# Reading a minibinder interface on an HPt domain

The surface in question is mostly helical, with greasy valines and leucine lying among charged side chains and a proline-containing loop at one end. It belongs to an HPt domain-containing protein from Capillimicrobium parvum, and the design that covers it is a 69-residue minibinder. All structures and binding effects here are computed by a prediction model, and none is measured in a laboratory.

Target sequence: MEHVSDDVPADVRDVLRRVWESRRDNVLARVDVIDATIAAARVGALDDEQRAAGVREAHMLSGSAGTFGFGAATAMARELEHAFDVPGGPPSAALDHLGDVAGALRRELEGEPAGGAEGWG

Starting binder: QRRRRRRSRRRRAESIRDFIRRVKRSARYLKRIIRDLGDDDDFAAEIFRRMKRQLYARLFRFLFRRRHD

A model of the two together, with the target as the first chain:
């Protein structure tokens, strides 16, 4: 079931839909940072500043995704956050999986929240 | 018949108590949303701006209707 409850007032629901529509590109830009973090890790170039940026962006995504009713995206963003939030970043063995998670996260955010914008709740 | 249905909908227009109740309900939901967004100020600012615009429009229509009721 959606993070946003069935009793969300209609005016709030309409505002959330419109805010999502206006900020969707900003949200997808956060996924770009996550992709860059994984890419840097793959080539052994992930420094602490970039790792910390990946943690922050994944954290922000988990909150935003939850607010707009993307339950699977919330969980995927949290997994990415936790994977980046270790000294030195994720181990090499995890990087293919994390890439798959980031791809799935992007695909969900490019879709509609749990059955579309009208499915809010 | 259609005109009669339209007047019925307009005549079920919100009382001042119902208007205040709706605004309070929306405000409670907004507080939860802003808390859940945490430090993502861009979302919170956009939500606030759009809700403020909606509130002004609703208040104008309510006051105009109240004045003529």
């Amino acid at each position: 079931m959606e993070h946003v409850s069935d009793d969300v007032p209609a005016d709030v629901r309409d505002v959330l839909r419109r805010v999502w529509e206006s900020r969707r590109d900003n949200v997808l830009a956060r996924v770009d940072v996550i992709d860059a973090t994984i890419a840097a890790a793959r080539v052994g170039a992930l420094d602490d500043e970039q790792r910390a940026a990946g943690v922050r962006e994944a954290h922000m995504l988990s909150g935003s995704a939850g607010t707009f009713g993307f339950g699977a995206a919330t969980a995927m963003a949290r997994e990415l956050e936790h994977a980046f939030d270790v000294p030195g970043g994720p181990p090499s063995a995890a990087l293919d999986h994390l890439g798959d998670v980031a791809g799935a996260l992007r695909r969900e955010l490019e879709g509609e929240p749990a059955g579309g914008a009208e499915g809010w709740g | 018949q259609r005109r009669r249905r339209r007047r019925s909908r307009r005549r079920r227009a919100e009382s001042i108590r119902d208007f205040i109740r709706r605004v309070k309900r929306s405000a409670r939901y907004l507080k939860r949303i802003i808390r859940d967004l945490g430090d993502d100020d861009d979302f919170a600012a956009e939500i606030f701006r759009r809700m403020k615009r909606q509130l002004y429009a609703r208040l104008f229509r309510f006051l105009f209707r109240r004045r003529h009721d």

The binder meets the target through its second and third helices and the loop between them. Every mutation is in the binder, and each round is made from, and compared with, the best design so far.

## Round 1: Y29S/R50E

Y29, in the second helix, lies against target D7, V8, P9 and V12. R50, in the third, touches target V15 and R18. What follows from shrinking one and reversing the charge of the other?

Result: Predicted affinity rises, and both mutations are kept. S29 touches only target P9, while E50 stays on V15 and forms a salt bridge with R18. Replacing repulsion with attraction plausibly helps, though the mutations are not tested separately. Elsewhere, binder E46 gains contact with target R23, and binder D40 loses its bonds to target R30 and S64.

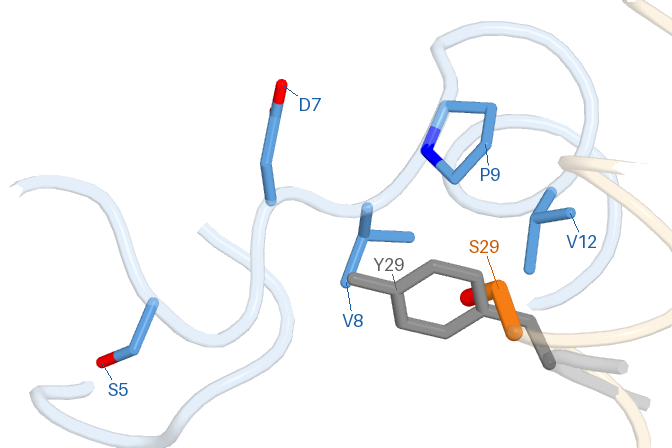
Y29S beside target D7, V8, P9 and V12, with the old side chain gray, the new one orange and target residues blue. Dashes in these pictures mark polar contacts in a single prediction; some don't hold up in repeat predictions, and the text doesn't count them.

## Round 2: E46W

E46, in the third helix, touches target V19, hydrogen-bonds to S22 and pairs with R23. Can an indole ring stand in for a carboxylate?

Result: Predicted affinity is about the same, and E46 stays. W46 rests on target V19 and R23 without the polar bonds. Either those bonds matter little or the ring makes up for them.

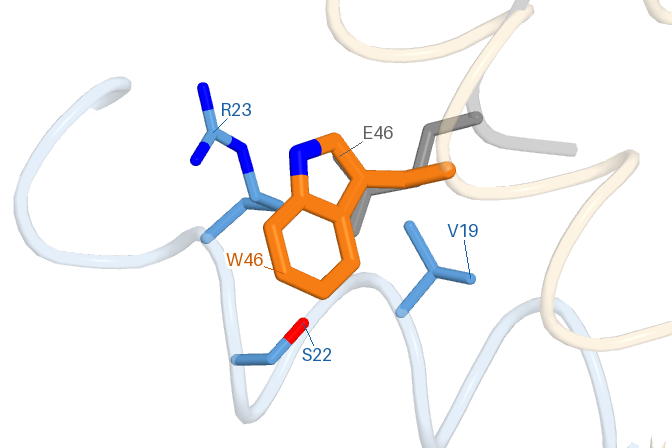
E46W with target V19, S22 and R23.

## Round 3: I33L/Q54L

I33, in the second helix, contacts target L16, and Q54, in the third, hydrogen-bonds to target D14. How does leucine fare at both sites?

Result: Computed binding goes down, and the pair is dropped. The model cannot place this binder reliably, so its contacts are unknown. Leucine cannot hydrogen-bond to target D14, but the altered branching at 33 could also be responsible.

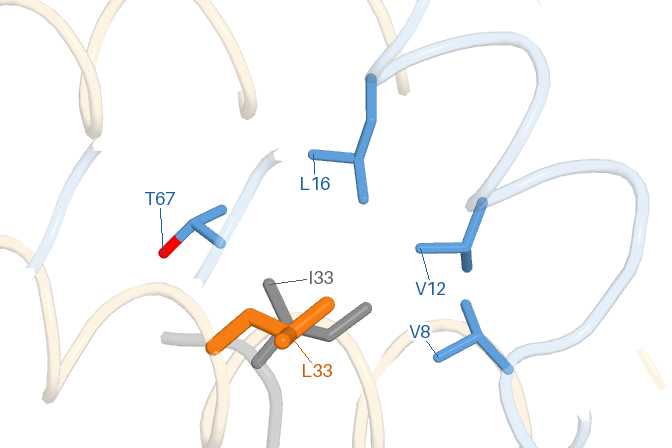
I33L with target V8, V12, L16 and T67.

## Round 4: E50K/R58Y

E50 touches target V15 and pairs with R18. R58, farther along the third helix, forms a salt bridge with target D11. What happens with lysine and tyrosine in their places?

Result: Predicted affinity falls sharply, and neither is kept. No trustworthy pose emerges. Lysine would bring positive charge back near target R18, and tyrosine cannot form a salt bridge with D11, so either may contribute.

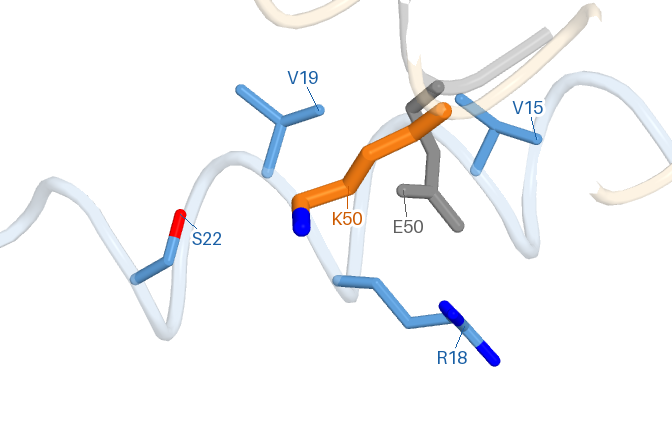
E50K with target V15, R18, V19 and S22.

## Round 5: F43M

F43, early in the third helix, contacts target V19, R23, V27, S64 and F68. Does this site prefer a rigid ring or a flexible chain?

Result: Predicted affinity increases greatly, and M43 is carried forward. It touches just target R23 and F68, while binder D40 regains its salt bridge with target R30 and meets M60. The slimmer methionine may let the neighboring loop settle. A residue's contacts alone can be a poor guide to its worth.

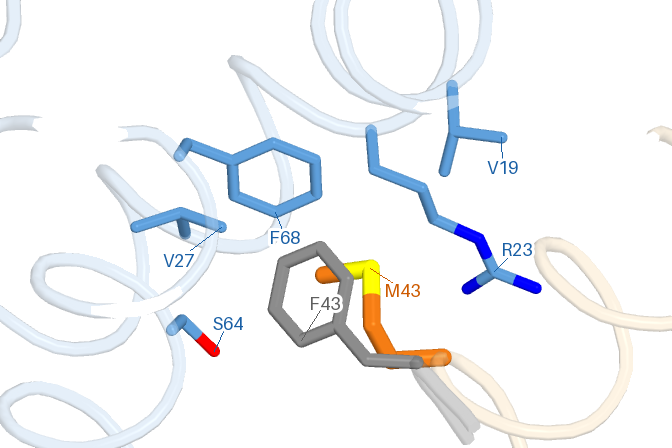
F43M among target V19, R23, V27, S64 and F68.

## Round 6: R25Q

R25, in the second helix, leans on target P9. Does its charge matter?

Result: The mutation is predicted to be harmless but brings no gain, so R25 stays. Q25 also leans on target P9, suggesting that this contact needs no charge.

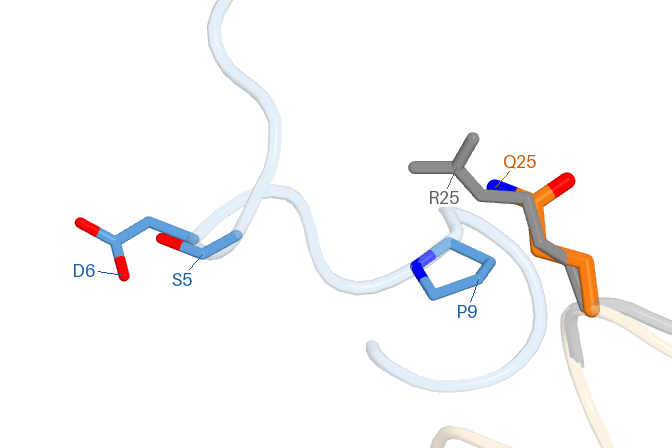
R25Q near target S5, D6 and P9.

## Round 7: S26A/I33Q

Both sites are in the second helix, where S26 hydrogen-bonds to target D11 and I33 contacts target L16. What if the polar one turns nonpolar, and the nonpolar one polar?

Result: The design is predicted to bind worse and is set aside. A26 only grazes target P9 and V12. Q33 leaves target L16 for T67, making a hydrogen bond that involves the backbone. That bond apparently does not repay the lost interactions, though the cost cannot be assigned to either site.

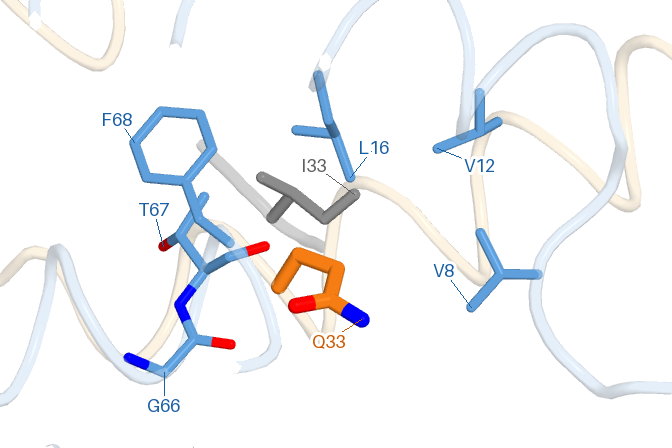
I33Q with target V8, V12, L16, T67 and F68.

## Round 8: D40W/E50T

D40, in the connecting loop, pairs with target R30 and touches M60. E50 pairs with target R18 and lies along V15 and V19. Can neutral side chains replace these acids?

Result: Computed binding goes down steeply, and both acids stay. W40 lies against target R30, M60 and S64, and T50 against V15 and V19. Both salt bridges vanish, and a new one between binder D42 and target R23 does not rescue the design. Lost charge pairing or bulk in the loop could explain the drop.

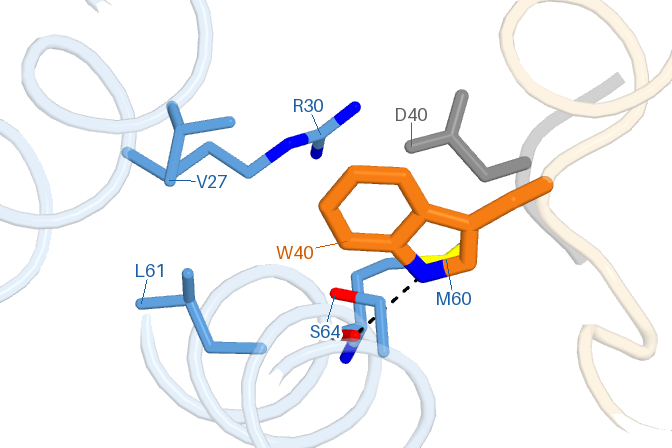
D40W with target V27, R30, M60 and S64.

## Round 9: R32H

R32, in the second helix, makes no consistent contact with the target at this stage. Would histidine change anything?

Result: Predicted affinity holds roughly level, and R32 remains. H32 finds no lasting partner either, which probably explains the indifference.

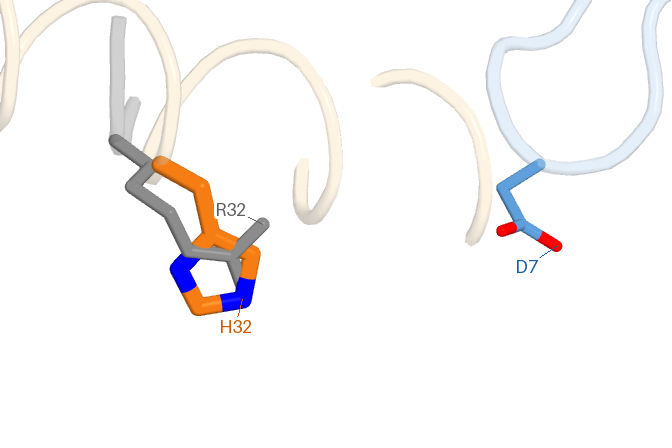
R32H near target D7.

## Round 10: E50Q/M51F

E50 touches target V15 and V19 and pairs with R18, while its neighbor M51 rests on V15. What comes of a neutral amide beside an aromatic ring?

Result: Predicted affinity increases, and both mutations go forward. Q50 touches only target V19, and F51 stays on V15. Binder Q54 now meets target D11 and hydrogen-bonds to its backbone. The ring may cover the valine better, though its effect is not isolated. The salt bridge at 50 is evidently dispensable in this setting.

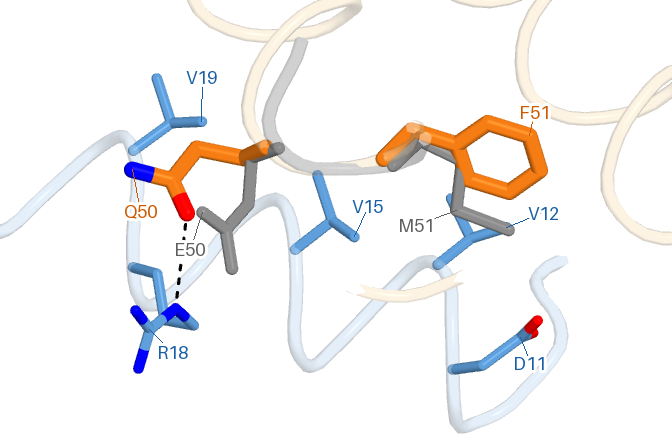
E50Q/M51F with target D11, V12, V15, R18 and V19.

## Round 11: L37F

L37, late in the second helix, only brushes target G63, S64 and T67. What does a larger side chain do here?

Result: Computed binding hardly moves, so L37 stays. F37 settles against target S64, T67 and F68. Binder I33, D36 and D42 also gain contacts, but binder I47 loses target L16. The gains and the loss may offset one another.

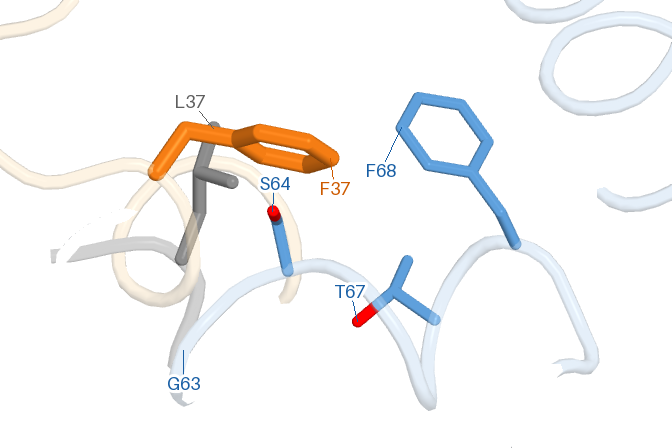
L37F with target G63, S64, T67 and F68.

## Round 12: D40Y/F51I

D40 pairs with target R30 and hydrogen-bonds to S64, and F51 rests on target V15. How do a ring in the loop and a branched chain in the helix fare together?

Result: Predicted affinity decreases greatly, and the pair is rejected. The pose is too uncertain to read. As in round 8, an aromatic replaces D40, but losing the ring at 51 could matter as much.

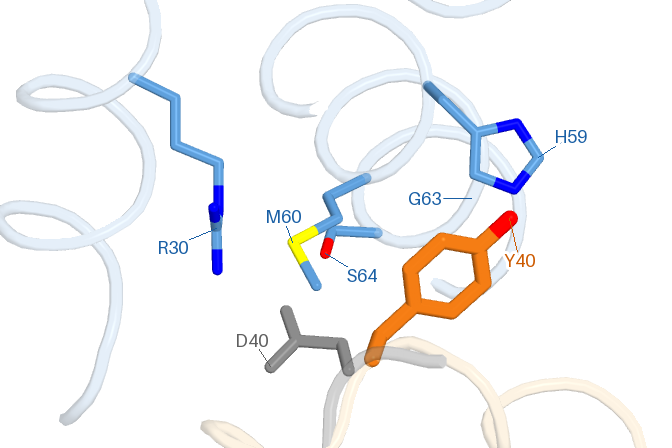
D40Y with target R30, H59, M60, G63 and S64.

## Round 13: S29Y/F51I

S29 touches target P9, and F51 touches target V15. What if the original tyrosine returns alongside isoleucine at 51, with D40 left in place?

Result: The design is predicted to bind far worse and is dropped. Y29 again spreads across target D7, V8, P9 and V12, and I51 still touches V15, so the contacts do not explain the fall. F51I is shared by two large losses, which makes it a suspect without proving the case.

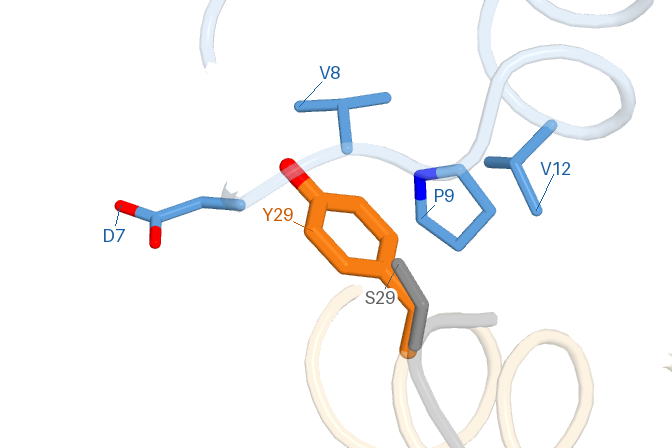
S29Y with target D7, V8, P9 and V12.

## Round 14: S29E

S29 meets only target P9. How does a longer, acidic side chain do?

Result: Predicted affinity is essentially unchanged, and serine stays. E29 reaches target V8, P9 and V12, while binder I47 loses target L16. The position seems to tolerate extra length and charge without rewarding them.

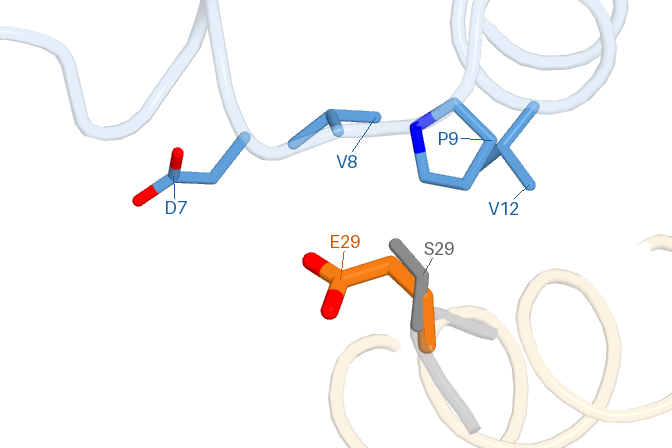
S29E with target D7, V8, P9 and V12.

## Round 15: E46A/Q50E

E46 touches target V19 and R23 and hydrogen-bonds to S22. Q50, one turn along, touches target V19. What if 46 is trimmed and the negative charge moves to 50?

Result: Computed binding goes up, and both mutations are kept. A46 touches only target R23. E50 lies along target V15, R18 and V19, though without a definite salt bridge, and binder Q54 loses its hold on target D11. An acid near target R18 may be more useful than one at 46, but neither mutation can take sole credit.

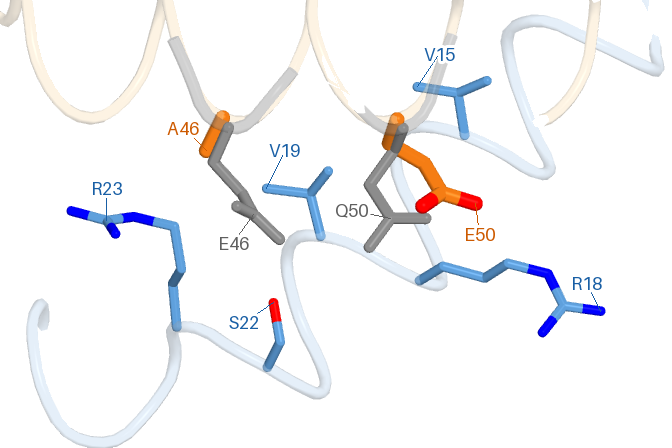
E46A/Q50E with target V15, R18, V19, S22 and R23.

## Round 16: S29D/F51H

S29 sits against target P9, and F51 against target V15. Are a short acid and a polar ring acceptable substitutes?

Result: The pair is predicted to be harmful and is not kept. D29 stays on target P9, but H51 hardly reaches V15. Binder Q54 picks up that valine, while binder R25 loses target P9. Since glutamate is tolerated at 29, weaker hydrophobic contact at 51 is the likelier cause, though aspartate could contribute.

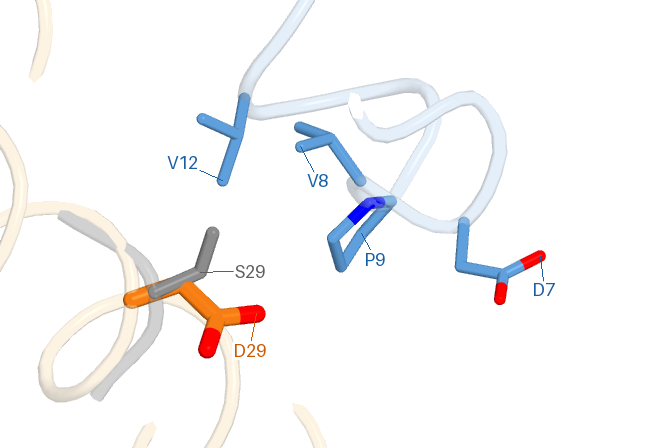
S29D with target D7, V8, P9 and V12.

## Round 17: R12K

R12 lies in a binder loop and has no persistent contact with the target. Does the choice of basic residue matter?

Result: Predicted affinity stays about level, and R12 is retained. K12 also makes no lasting contact, as fits a site outside the interface.

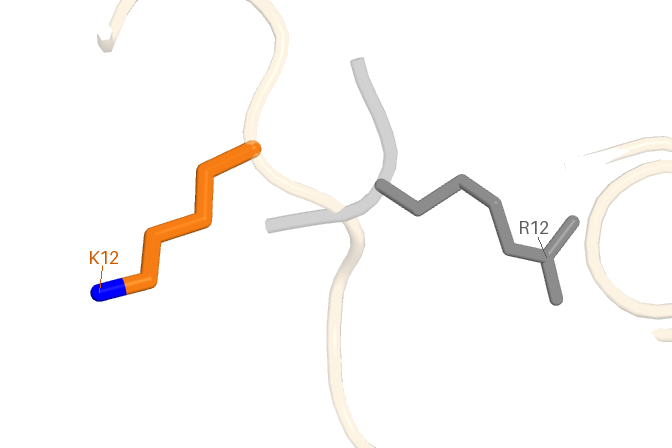
R12K, with the old binder laid onto the new pose and no target residue close enough to draw.

## The resulting design

The best design overall comes from round 15 and carries Y29S/F43M/E46A/R50E/M51F. It is predicted to bind far better than the starting binder, and its interface is modelled with confidence.

Final binder: QRRRRRRSRRRRAESIRDFIRRVKRSARSLKRIIRDLGDDDDMAAAIFREFKRQLYARLFRFLFRRRHD

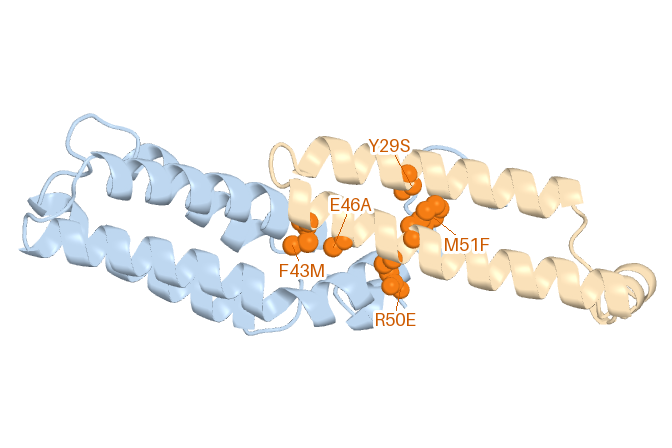
The whole final complex, with the target pale blue, the binder pale orange and side chains that differ from the start as orange spheres.

## What does this target want from a binder?

The predictions favor a hydrophobic center: binder I33 and I47 against target L16, I47 also against V19, and phenylalanine at 51 over V15. At binder position 43, beside target R23 and F68, they strongly favor flexible methionine over phenylalanine, the only gain traced to a single mutation.

Around that center, the favored designs keep complementary polar groups. Binder D40 engages target R30 and S64, binder S26 and R58 hold target D11, and binder Q54 bonds to target D14. Position 50, facing target R18, does well with glutamate or glutamine, and small residues suffice at 29 and 46. Changes tried alone at 12, 25, 32 and 37 make little predicted difference, although binder R32 pairs with target D6 in the final model.

The predictions argue against aromatics at 40, positive charge at 50, isoleucine or histidine at 51, replacing I33, and removing the polar bonds at 26, 54 and 58. All these warnings come from paired mutations, so the blame for any one position remains an inference.